Client: The target is rhombosortase from Gammaproteobacteria.

Target sequence: MSLTVKKAGETLALLPAAMRPWLGLALLMTVLQLIPDAQSGLRFDRALIEAGQVWRLFTANFIHLGWGHLALNVAGLLVLGWLFAEDFPLGAWGWILVLSSLASSMGIWFWAPDVDRCVGLSGALHGLFAAGCLAWVRAGPDVGIGVGLLLAGAGKLIYEQTAGSMPFSAGIVGGPVVTDAHLWGAVGGLLAVALLRLWRRLRARL

Starting minibinder sequence: NEEEEEEGLSPEEREIVRLLDAINAFIRAYNPLHRASRRRYDDADDDDELSEEDAAEDAAVDVMDLQIGSLAMAVMQ

This is the structural model for those sequences.
Amino acid sequence: MSLTVKKAGETLALLPAAMRPWLGLALLMTVLQLIPDAQSGLRFDRALIEAGQVWRLFTANFIHLGWGHLALNVAGLLVLGWLFAEDFPLGAWGWILVLSSLASSMGIWFWAPDVDRCVGLSGALHGLFAAGCLAWVRAGPDVGIGVGLLLAGAGKLIYEQTAGSMPFSAGIVGGPVVTDAHLWGAVGGLLAVALLRLWRRLRARL
Amino acid sequence: NEEEEEEGLSPEEREIVRLLDAINAFIRAYNPLHRASRRRYDDADDDDELSEEDAAEDAAVDVMDLQIGSLAMAVMQ
Repeated sequence: MSLTVKKAGETLALLPAAMRPWLGLALLMTVLQLIPDAQSGLRFDRALIEAGQVWRLFTANFIHLGWGHLALNVAGLLVLGWLFAEDFPLGAWGWILVLSSLASSMGIWFWAPDVDRCVGLSGALHGLFAAGCLAWVRAGPDVGIGVGLLLAGAGKLIYEQTAGSMPFSAGIVGGPVVTDAHLWGAVGGLLAVALLRLWRRLRARL
Repeated sequence: NEEEEEEGLSPEEREIVRLLDAINAFIRAYNPLHRASRRRYDDADDDDELSEEDAAEDAAVDVMDLQIGSLAMAVMQ
């Protein structure tokens, strides 16, 4: 067994069991990247969505421009899982992921009309990030850090809306970064948590 | 041994091994501090005061959480 495989196995053993679904998503997206024509059939494509191919509003979030783009978002996904996986049950994370993904794509559809094509999980990742920070703001020893990270995330989004994406990321990503997806993904994550908390309060009354 | 195995690797493979070593070292430092901090919170009364050692551990976890969160923001593209 190679030294690289041995070290990677050590990393996997150190991760909490709650991270397994996050690793599963990373694997799924890697498999999708290996499938010929997956990008063309699944990406956000404004003309094809107008023609009725509405699955692209969701599926675009799970495919990537290239291996560099995938690697960055897998790294982000796994870092978020390591940090936050235990802060919500799996079903809640699924709800947050779905709503963040849809909010990211719907935001592009309605408020970024110049974007004809888009792929990638980073919009939804901003939603997962916001949700995790919001969990820490509500309860736990990490309230101050949760607020600080939320403010830092807001600062990133404001920067992106005024100055655009950083130039060096375009080389790794292999194309332009759609920063409006980040904003709307974050909004989707905040909304997903708010609705989940409201639902819990309503069920507790019943 | 690991030094002999590392010497047989390509430069690219050596960088990957060094990265994994750094990641594993960080996780090994983080996990017990994080779990202790969470347990102190779960067990605490609102009137309980932290010892200086426990407060220092909580501050170290805070710094690590900031580093991890900042990394996530930087790579999400």

All structures and binding outcomes here are computed, not measured.

What does the first step do, changing the binder's I to Y at position 27 and R to K at position 38?

Consultant: Predicted affinity decreases sharply. Y27 keeps isoleucine's contacts with target L14 and W82 and also reaches L15 and P16, while K38 loses arginine's salt bridge to target D87. Binder R28 also loses its bridge to target E10. The larger ring may shift the helix, but neither edit is tested alone.

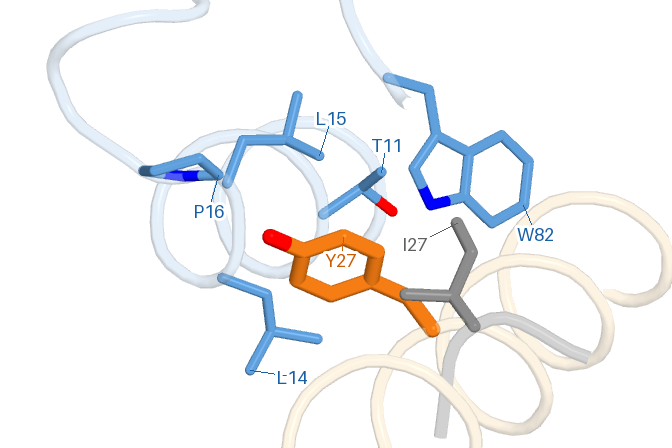
I to Y at position 27 near target L14, L15, P16 and W82, with the old side chain gray, the new one orange and target residues blue. These views use one predicted model apiece and draw its polar contacts as dashes; the discussion ignores those that don't recur across predictions.

Client: What about L to K at position 20 with V to E at position 75?

Consultant: The pair is predicted to be very harmful, and no reliable bound structure emerges. L20 originally rests against target K7 and A8, and V75 against target A75. Putting charges into these greasy contacts could explain it, though either edit might be responsible.

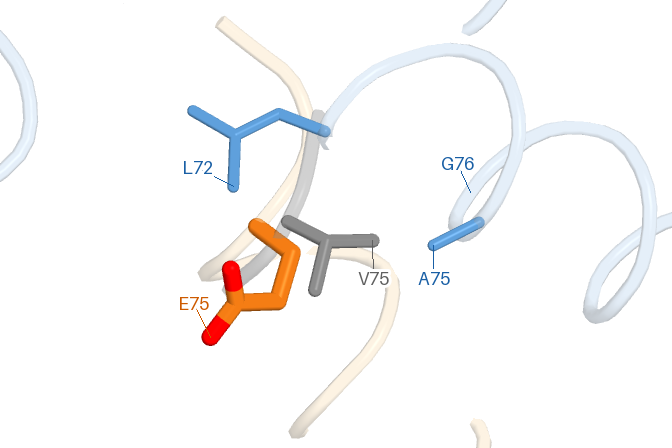
V to E at position 75, with target L72, A75 and G76.

Client: And V to N at position 61 with D to W at position 65?

Consultant: This design underperforms badly in silico. Neither residue at 61 touches the target consistently. W65 trades aspartate's contact with target W136 for W82, L83 and I145, while binder I68, A72 and V75 lose packing. The bulky ring may displace its own helix, although the edit at 61 could contribute.

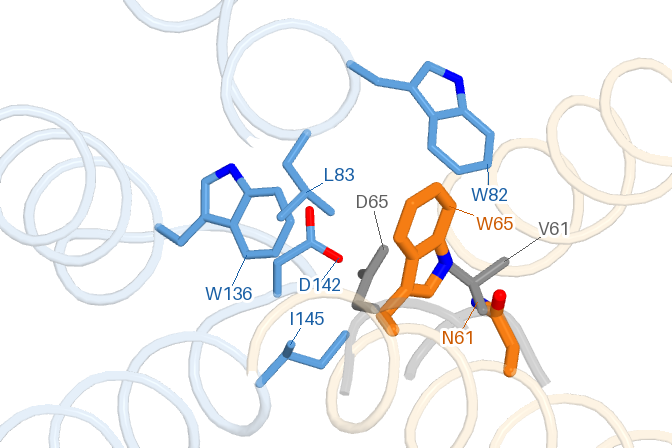
D to W at position 65 and V to N at position 61, with target W82, L83, W136, D142 and I145.

Client: How does L to T at position 71 fare?

Consultant: It is predicted to be deleterious. Leucine in the third helix only grazes target V79, and the shorter, more polar threonine has no lasting contact. That small difference hardly explains the result, though binder N24 and R28 also lose polar contacts with the target.

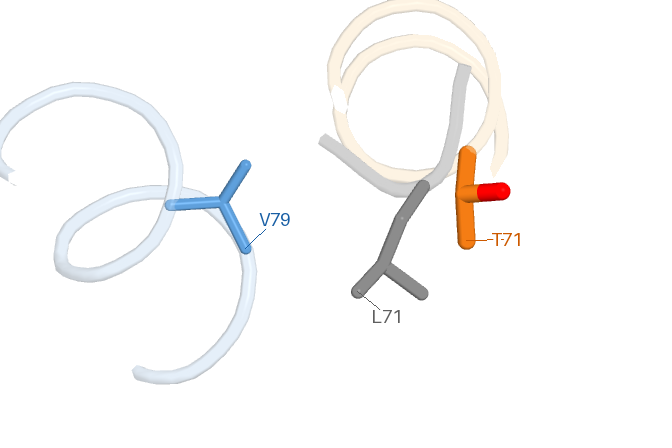
L to T at position 71, with target V79.

Client: What about N to S at position 31?

Consultant: Predicted affinity decreases, so the starting design remains the baseline. Asparagine in the second helix hydrogen-bonds to the backbone of target L14, whereas serine merely brushes target W82. Serine is probably too short to find a good polar partner here.

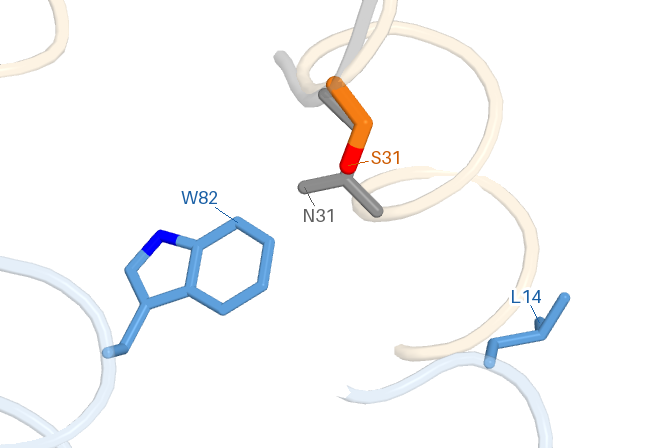
N to S at position 31, with target L14 and W82.

Client: And H to K at position 34?

Consultant: This edit is predicted to be helpful and joins the baseline. Histidine has no consistent partner, but the long, positive lysine forms a salt bridge with D142 in a target loop. Binder R38 also reaches D142, and N31 gains a hydrogen bond to target W82. These gains seem to outweigh binder N24 losing its hydrogen bonds to target K7 and T11.

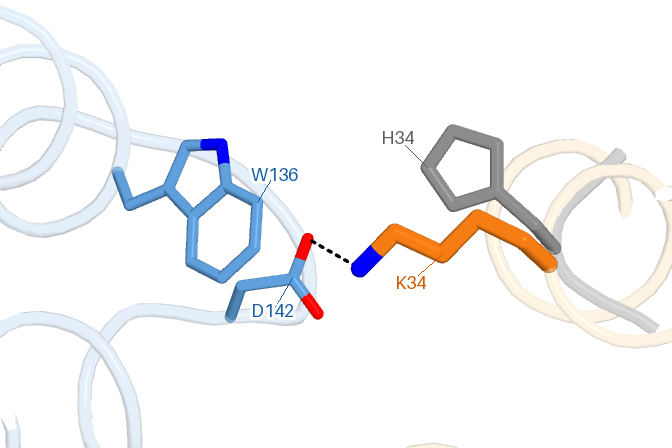
H to K at position 34, with target W136 and D142.

Client: What does V to L at position 75 do?

Consultant: It is predicted to be neutral and is not kept. Valine touches target L72 and A75, while leucine touches A75 and G76, apparently an even hydrophobic trade. Binder M73 loses its backbone hydrogen bond to target K156 at no evident net cost.

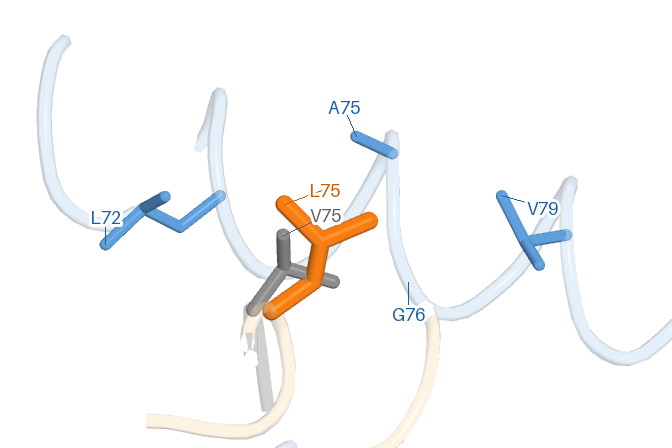
V to L at position 75, with target L72, A75, G76 and V79.

Client: How about E to F at position 6 with R to I at position 38?

Consultant: Predicted affinity barely moves, so the baseline stands. F6 settles against target L3, which glutamate only skims. I38 gives up arginine's salt bridges to target D87 and D142. Either the new packing offsets that loss, or those bridges matter little with binder K34 present.

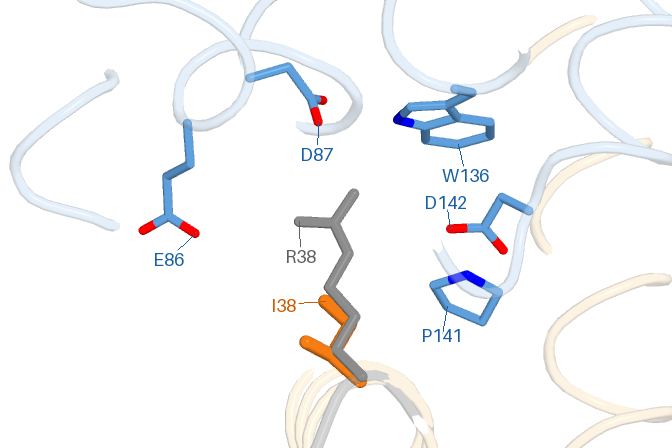
R to I at position 38, with target E86, D87, W136, P141 and D142.

Client: And Y to N at position 30 with D to F at position 62?

Consultant: Together they are predicted to be strongly deleterious. N30 still touches target W82, though without an aromatic ring. F62 keeps the contact with target I145 and removes a negative charge near target D142. However, binder N31 loses its bond to W82, K34 its bridge to D142, and R38 its bridge to target D87. That disruption may explain the drop, but it cannot be assigned to one edit.

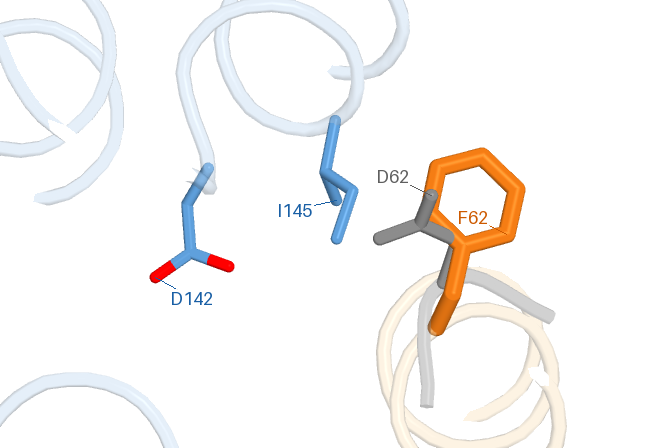
D to F at position 62, with target D142 and I145.

Client: What happens with E to L at position 5?

Consultant: The edit is predicted to be harmless, without a gain worth keeping. Both side chains lie against target L3 from the first helix, so extra hydrophobicity seems to add little.

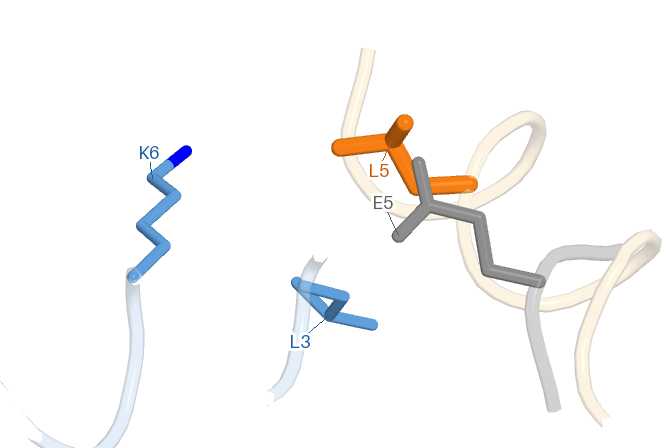
E to L at position 5, with target L3 and K6.

Client: And L to I at position 66?

Consultant: Predicted affinity holds steady, and leucine stays. Its contact with target L149 gives way to isoleucine's with target I145, suggesting that this greasy surface accepts either shape.

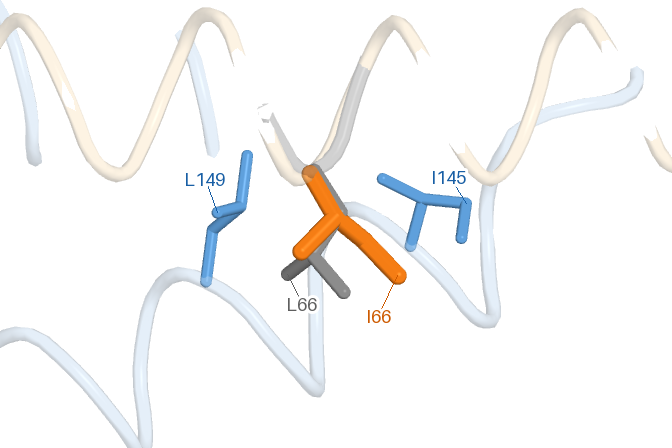
L to I at position 66, with target I145 and L149.

Client: What about N to D at position 31?

Consultant: It performs like the baseline in silico and is set aside. Aspartate cannot donate asparagine's hydrogen bond to the target L14 backbone, but it keeps the bond to target W82. Unlike serine, it matches asparagine's length, which may be what counts.

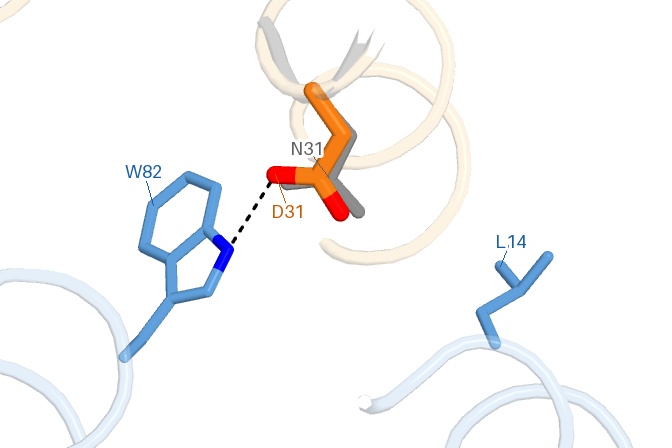
N to D at position 31, with target L14 and W82.

Client: How does E to A at position 5 compare?

Consultant: This is predicted to be neutral, so glutamate remains. Even alanine touches target L3, suggesting that neither size nor charge matters much here.

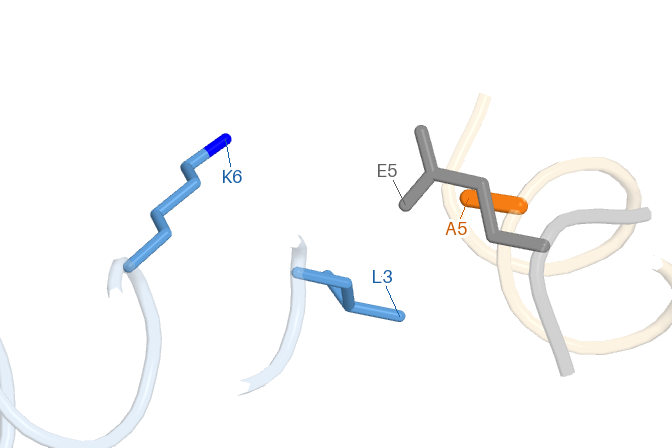
E to A at position 5, with target L3 and K6.

Client: And N to K at position 24?

Consultant: Predicted affinity is essentially unchanged, and the edit is dropped. Lysine keeps asparagine's packing against target L14 and adds a salt bridge to target E10, but sits near the positive target K7. Attraction and repulsion may cancel.

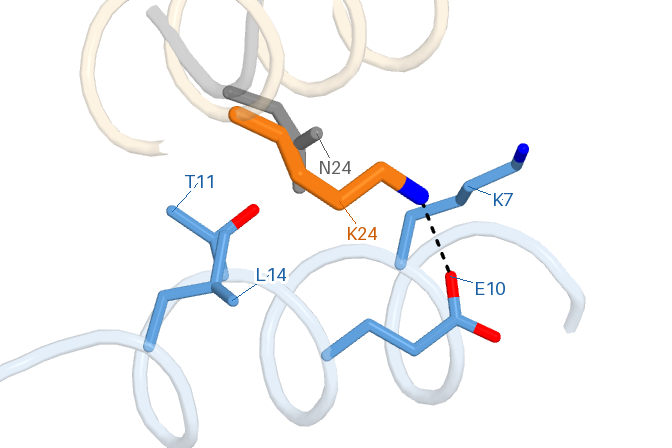
N to K at position 24, with target K7, E10, T11 and L14.

Client: What about F to R at position 26 with S to R at position 37?

Consultant: The pair outperforms the baseline in silico and is carried forward. R26 largely gives up phenylalanine's packing against target W82. Where serine scarcely reaches target P141, R37 lies against it, hydrogen-bonds to its backbone and forms a salt bridge with target D142. Binder D62 no longer sits close to that like charge, and N24 regains its bond to target T11. The contacts point toward R37, but neither edit is isolated.

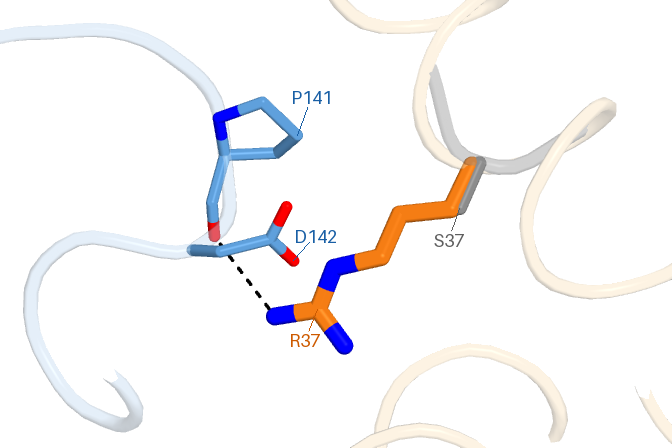
S to R at position 37, with target P141 and D142.

Client: Which design is best overall?

Consultant: This latest one, combining R26, K34 and R37. Its modelled interface is confident, and it far outperforms the start in silico.

Final sequence: NEEEEEEGLSPEEREIVRLLDAINARIRAYNPLKRARRRRYDDADDDDELSEEDAAEDAAVDVMDLQIGSLAMAVMQ

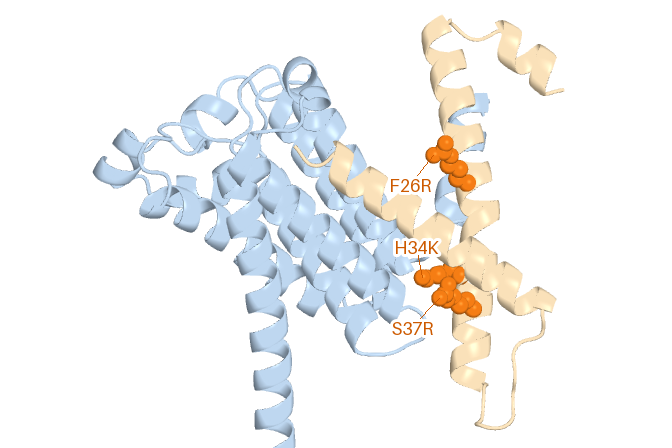
The final complex, with the target pale blue, the binder pale orange and side chains that differ from the start as orange spheres.

Client: So what does this target want from a binder?

Consultant: The predictions favor long, positive side chains facing target D142, most clearly at binder position 34 and probably at 37. They also favor a polar residue of asparagine's length at 31, near target W82, and leucine over threonine at 71.

The rest of the modelled interface is largely hydrophobic. Binder V17 and L20 meet the target's N-terminal helix, I27 and Y30 flank target W82, and I68, A72, M73 and M76 cover the surface around target L80, L83 and F129. The untested binder Q77 anchors the tail through backbone hydrogen bonds to target H69, N73 and S122. Position 5 is permissive, while 66 and 75 accept similar hydrophobic residues.

The predictions argue against serine at 31. With less certainty, because those edits come in pairs, they also discourage charges at 20 and 75, large rings at 27, 62 and 65, and losing the ring at 30.